# Substitutions in a nanobody against a putative pterin-4-alpha-carbinolamine dehydratase

Target, a putative pterin-4-alpha-carbinolamine dehydratase from the Terrabacteria group: MALLTPEEIRARLTALPDWHLAADGIRKTYSFPDFRKAINFVNAVADIAEARQHHPEIAIRYNKVTLTSLSHDVGQVTERDLELAEQLEQIPL

Starting nanobody (VHH): QVQLQESGGGLVQPGGSLRLSCAASGSISSLVLVGWYRQPPGKQREWVATIFSSGDTNYADSVKGRFAISRDNAKNTVYLQMNDLKPEDTAVYYCNALGKGRTSWGQGTQVTVSS

The site is a mostly helical surface of the target, running from R36 to R52 and joined by the stretch from Q87 to L93, which ends in a loop. Residues are numbered sequentially along each chain, without an antibody numbering scheme. In the starting design, the binder's CDR1 rests on target A44, D47 and P92, and its CDR2 meets target K37 and N40. Its CDR3 lies against target A44 and I48 and forms backbone hydrogen bonds to target D47 and Q87.

All structures and binding effects described here come from computer prediction, not from experiments. Every substitution is in the binder, and each variant is built on and compared with the parent, the best design up to that point.

Variant 1. V32M/S54L/G101L is expected to be a much weaker binder. In the parent, V32 rests on target A44 and D47, S54 hydrogen-bonds to target N40, and the G101 backbone bonds to target D47 and Q87. With larger, nonpolar side chains at all three positions, the nanobody cannot be placed reliably. Added bulk or the missing serine hydroxyl could be responsible, but the substitutions cannot be judged separately.

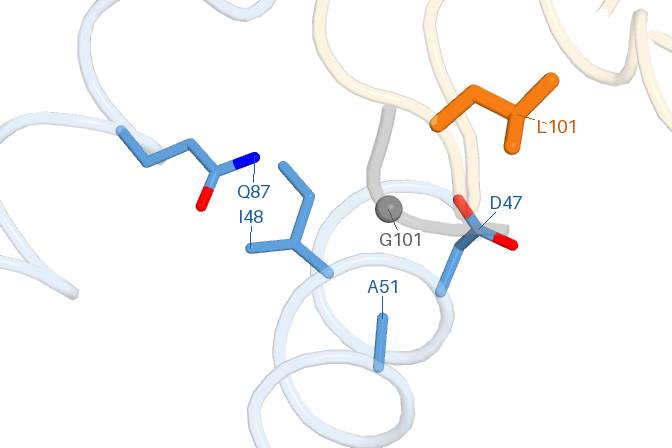
G101L is overlaid on the parent's pose near target D47, I48, A51 and Q87, with the old side chain in gray, the new one in orange and target residues in blue. Here and below, any dashes link polar atoms that lie close in one sampled model; the text goes by what most predictions agree on, which may be fewer bonds.

Variant 2. K100P, in CDR3, is predicted to diminish binding sharply. The parent's K100 backbone hydrogen-bonds to target D47, whereas the variant has no dependable pose. Proline lacks a backbone NH and restricts the shape of a loop, and either property might conflict with this particular arrangement.

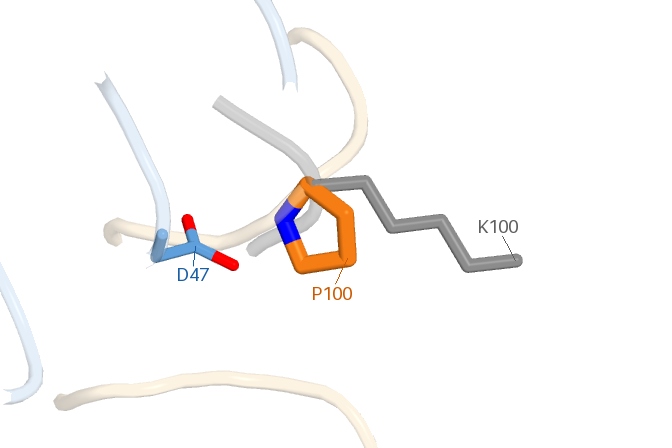
K100P is overlaid on the parent's pose beside target D47.

Variant 3. With R102T, the nanobody is expected to be a far weaker binder, and its position on the target becomes uncertain. R102, in CDR3, has no consistent contact with the target in the parent, so the contacts do not explain this result.

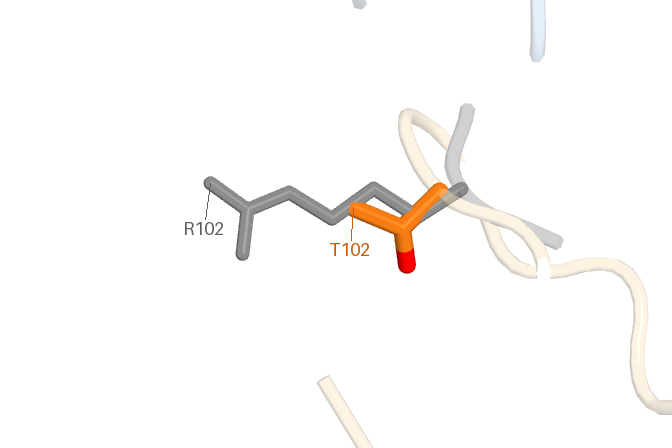
R102T is overlaid on the parent's pose, with no target residue near enough to draw.

Variant 4. S53R/S54N/G101F is predicted to boost binding, and it becomes the parent. In CDR2, position 53 goes from no regular contact to a salt bridge with target D47, while N54 only grazes target N40, to which serine was hydrogen-bonded. In CDR3, F101 lies against target A51 and R52 and makes a backbone hydrogen bond to R52, replacing glycine's bonds to D47 and Q87. An aromatic ring suits both an alanine methyl group and the long arm of an arginine.

The pose also shifts. Binder L98 moves from target A44 to Q90 and I91, the binder's G99 backbone bonds to target Q87, and binder D56 and N58 lose their salt bridge and hydrogen bond to target K37. This variant alone cannot show which substitution supplies the gain.

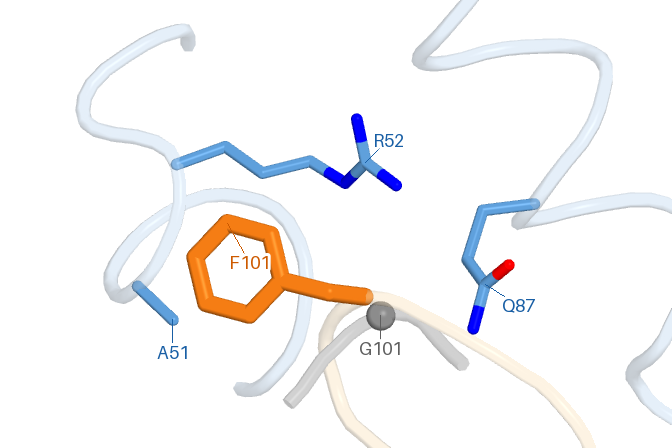
G101F is shown near target A51, R52 and Q87, with the old binder overlaid on the new pose.

Variant 5. R53Y/F101Y/R102G is predicted to diminish binding greatly, and no reliable pose emerges. It removes the charge that pairs with target D47, adds a hydroxyl to the ring resting on target A51 and R52, and drops an arginine that only brushes target Q87. Losing the salt bridge is one plausible cause among several.

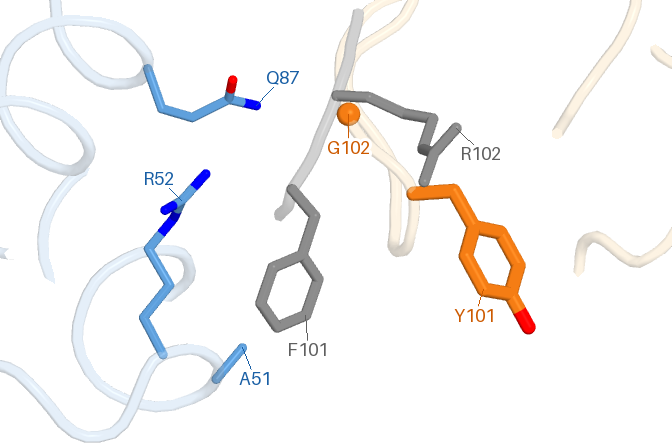
F101Y and R102G are overlaid on the parent's pose near target A51, R52 and Q87.

Variant 6. V32Y is expected to be a much weaker binder. The parent's valine in CDR1 sits against target A44 and D47, but with tyrosine the complex has no well-defined arrangement. A small side chain lying close to a helix probably leaves little room for a large ring.

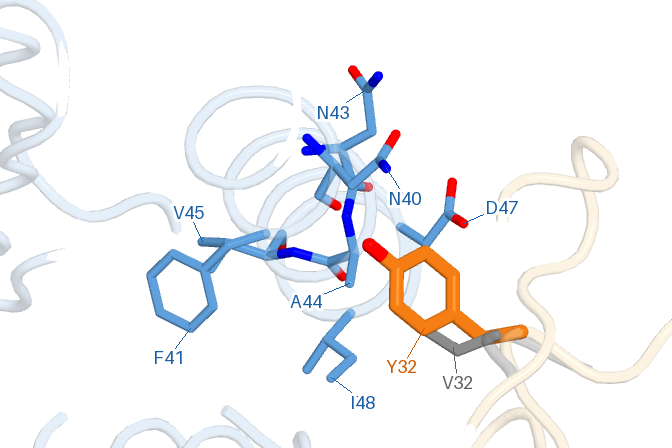
V32Y is overlaid on the parent's pose near target N40, N43, A44, D47 and I48.

Variant 7. For G99V, the prediction is a much weaker binder with no trustworthy pose. In the parent, this CDR3 glycine hydrogen-bonds to target Q87 through its backbone. Valine has the same backbone groups, so an effect on the loop's preferred shape is possible, though the contacts do not establish it.

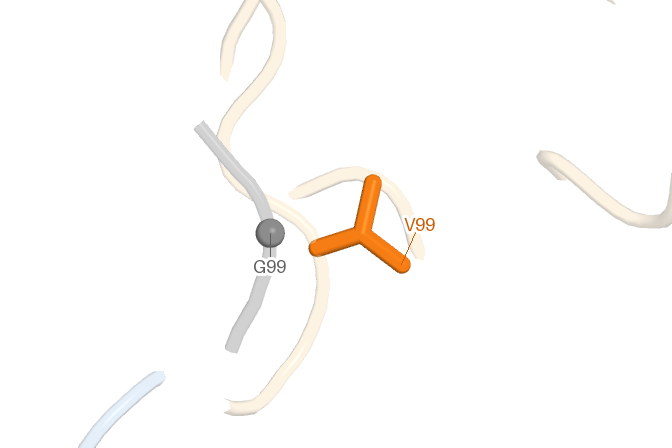
G99V is shown with no target residue close enough to draw.

Variant 8. F101T is predicted to diminish binding. Where the ring lay on target A51 and R52, threonine makes only glancing contact with R52 and Q87. The binder's K100 backbone switches its hydrogen bond from target R52 to Q87, and binder T103 settles against target Q90. These new contacts apparently do not make up for the ring's broad surface.

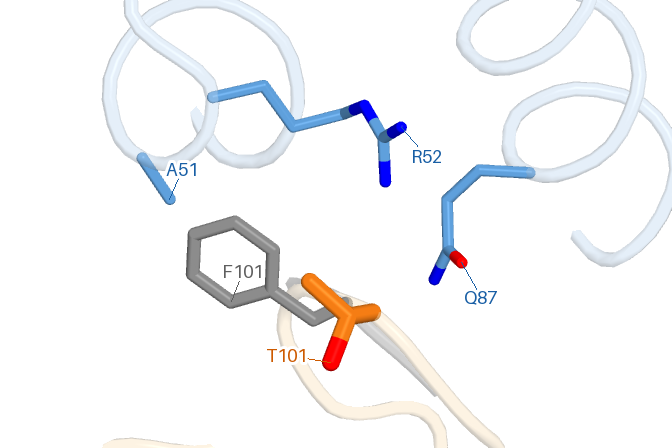
F101T is shown beside target A51, R52 and Q87.

Variant 9. F101G is expected to be a weaker binder. Glycine gives up the packing on target A51 and R52 and scarcely reaches Q87. Binder T103 gains a hydrogen bond to target Q90, but binder K100 again loses its backbone bond to target R52. Together with threonine, this suggests that F101 both covers the end of the helix and holds the neighboring backbone against it.

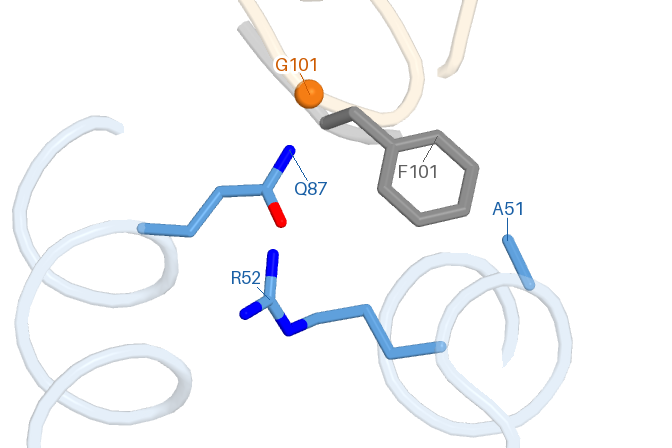
F101G is shown beside target A51, R52 and Q87.

Variant 10. K100W is predicted to diminish binding substantially. Tryptophan keeps lysine's contact with target A51 and its backbone bond to R52, and adds a backbone bond to Q87. Binder T103 also meets target Q90, but binder F101 loses contact with target A51. The large indole may displace its neighbor, although that hardly accounts for the size of the drop.

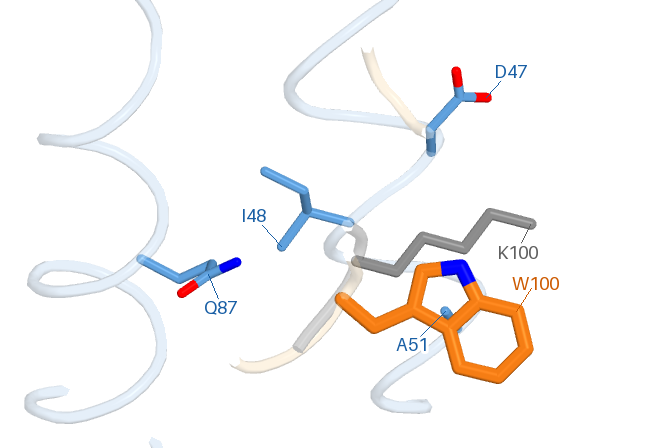
K100W is shown near target D47, I48, A51 and Q87.

Variant 11. T50E/L98Y/F101Y is expected to be a far weaker binder, and it cannot be positioned with confidence. In the parent, T50 of CDR2 touches target P92, L98 lies on target Q90 and I91, and F101 covers target A51 and R52. A charge beside the nonpolar proline or extra bulk at the CDR3 contacts could be at fault. F101Y has appeared only in combinations, so its own effect is unknown.

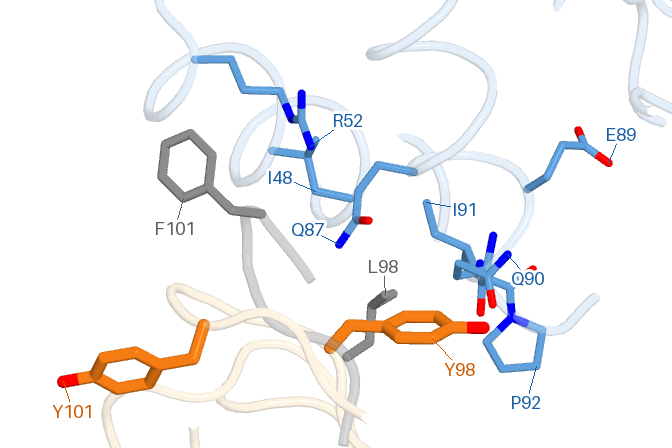
L98Y and F101Y are overlaid on the parent's pose near target I48, R52, Q87, Q90, I91 and P92.

Variant 12. A large loss of binding is predicted for V32K/N54V/G99N, which has no settled pose. It alters the valine on target A44 and D47, the asparagine grazing target N40, and the glycine bonded to target Q87. Lysine might in principle pair with D47, but like methionine and tyrosine it is larger than valine. Crowding is therefore a possible cause, though the other substitutions may matter as much.

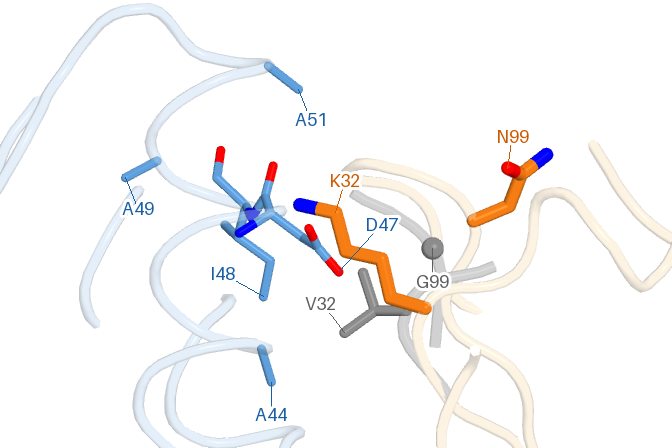
V32K and G99N are overlaid on the parent's pose near target A44, D47, I48 and A51.

Variant 13. D56E is expected to be a stronger binder and is carried forward as the parent. Glutamate rests on target N40 just as aspartate does, and nearby binder F52 gains contact with target A44. The extra methylene keeps the charge and may let CDR2 sit more comfortably on the helix.

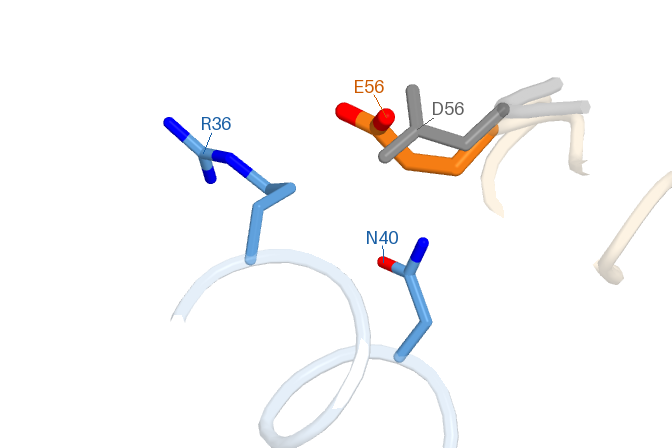
D56E is shown beside target R36 and N40.

Variant 14. G99A is predicted to diminish binding severely. The parent's backbone bond to target Q87 gives way to an uncertain pose. That even a methyl group has this effect suggests that this version of CDR3 benefits from glycine's conformational freedom, but the contacts offer no direct explanation.

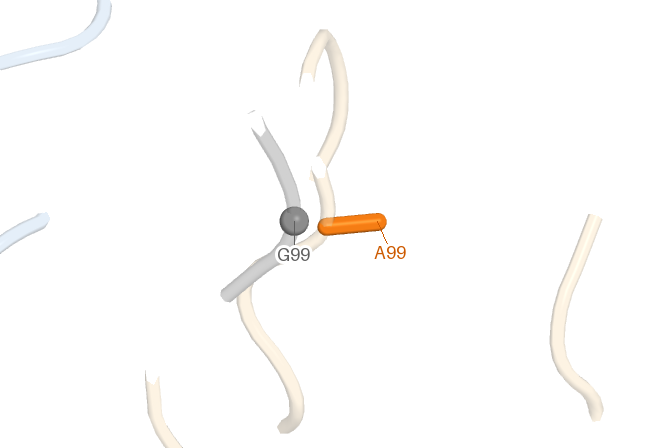
G99A is shown with no target residue within drawing distance.

Variant 15. F101G, now on the parent carrying E56, is expected to be a much weaker binder. The ring that covers target A51 and R52 is gone, and this time no reliable pose remains. The direction matches variant 9 and reinforces the case for phenylalanine here.

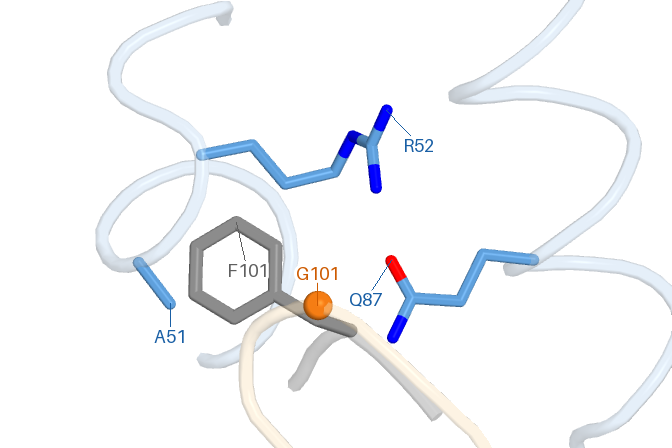
F101G is shown near target A51, R52 and Q87.

Variant 16. K100P, on the current parent, is predicted to boost binding greatly, and it becomes the new parent. Proline retains lysine's contact with target A51 and the backbone bond to R52, while binder R102 gains a backbone bond to target Q87. The bond to R52 presumably uses the carbonyl oxygen, which proline still has, and the ring may stiffen CDR3 in a suitable shape. In variant 2, the same substitution met a different pose, with this backbone bonded to target D47. A substitution's value can thus reverse once its surroundings change.

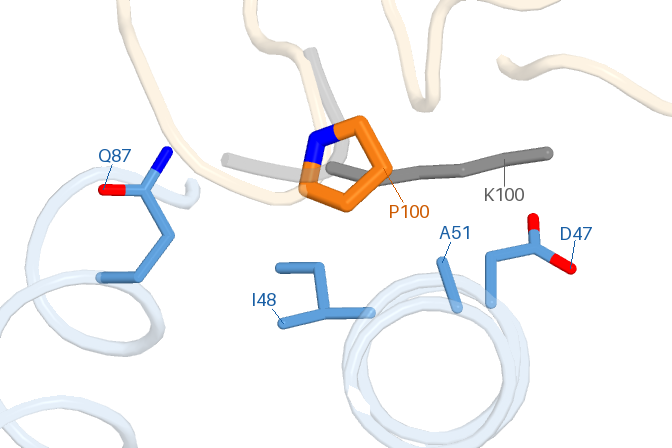
K100P is shown near target D47, I48, A51 and Q87.

Variant 17. With P100R, the design is expected to be a far weaker binder. Arginine keeps the contacts with target A51 and R52, and binder N58 gains contact with target K37, but binder R102 loses its bond to target Q87. Lysine, tryptophan and arginine all make proline's contacts here, so its advantage probably lies in shaping the loop.

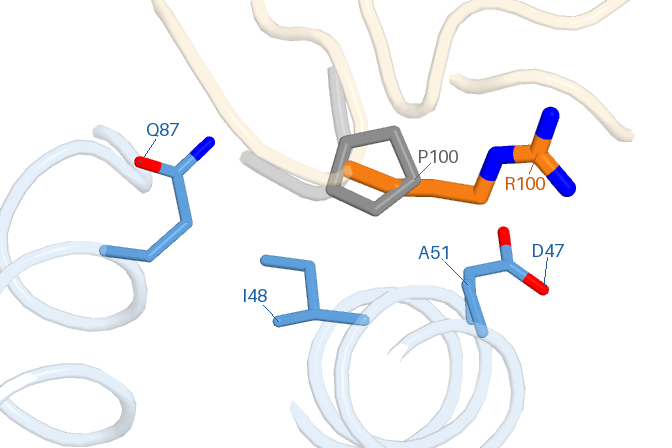
P100R is shown near target D47, I48, A51 and Q87.

Variant 18. T50R is predicted to diminish binding strongly. Arginine keeps threonine's contact with target P92 and adds a hydrogen bond to its backbone. However, the binder's framework residue W47 comes away from P92, and binder N58 loses a hydrogen bond to target N40. The long side chain seems to disturb its neighbors, a cost offset neither by the new bond nor by separating the like charges of binder K64 and target K37.

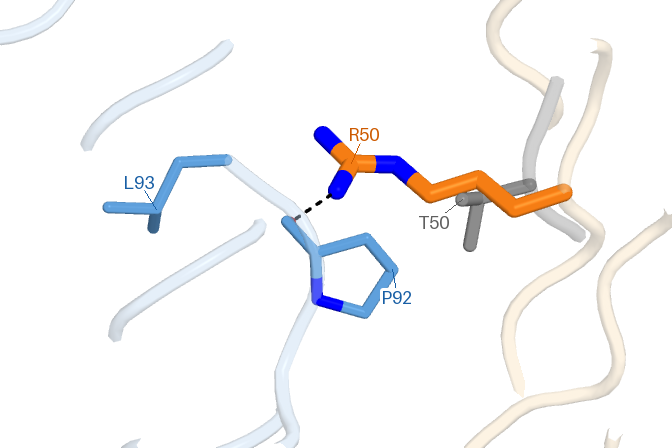
T50R is shown beside target P92 and L93.

Variant 19. L98Q/G99Y/R102N is expected to be a weaker binder. Q98 keeps leucine's contacts with target Q90 and I91 and adds a hydrogen bond to the backbone of Q87. Y99 and N102 both preserve their backbone bonds to target Q87, and binder L33 gains contact with target I91. The contacts do not explain the decline, though a polar glutamine may suit isoleucine less well than leucine does. The pose survives with tyrosine at 99, so glycine is not strictly required there.

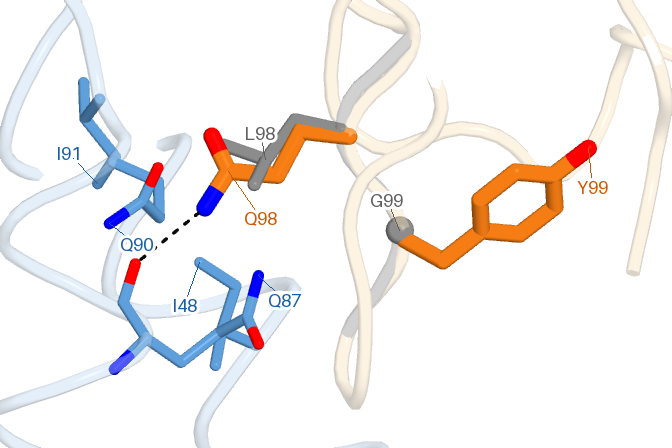
L98Q and G99Y are shown near target I48, Q87, Q90 and I91.

The best design overall is variant 16, which carries S53R/S54N/D56E/K100P/G101F. It is expected to be a much stronger binder than the starting nanobody, and its interface is predicted with confidence.

Final nanobody: QVQLQESGGGLVQPGGSLRLSCAASGSISSLVLVGWYRQPPGKQREWVATIFRNGETNYADSVKGRFAISRDNAKNTVYLQMNDLKPEDTAVYYCNALGPFRTSWGQGTQVTVSS

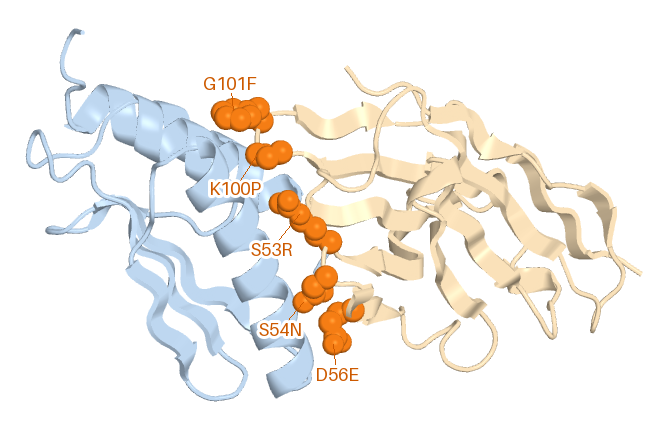
The whole final complex is shown with the target in pale blue, the binder in pale orange and the side chains that differ from the start as orange spheres.

For this target, the predictions favor a CDR3 fitted closely to the end of the helix. Binder P100 and F101 carry the contact with target A51 and R52, with a rigid residue preferred at 100 once this pose is established and an aromatic ring at 101. Binder L98 lies on target Q90 and I91, while the backbones of binder G99 and R102 hydrogen-bond to target Q87.

Elsewhere, the predictions favor a compact nonpolar residue at binder position 32, against target A44, D47 and I48. They also favor a small T50, which shares target P92 with binder L33 and W47. Binder F52, E56 and N58 gather around target N40, with glutamate preferred to aspartate at 56. Binder R53 and N54 are retained but never tested alone, and the R53 salt bridge is not among the final design's contacts.

The predictions argue against bulk at binder position 32, arginine at 50, valine or alanine at 99, long or bulky side chains at 100, and small residues at 101. They also caution against choosing a substitution for an extra hydrogen bond alone, since several variants gain one and are still expected to be weaker binders.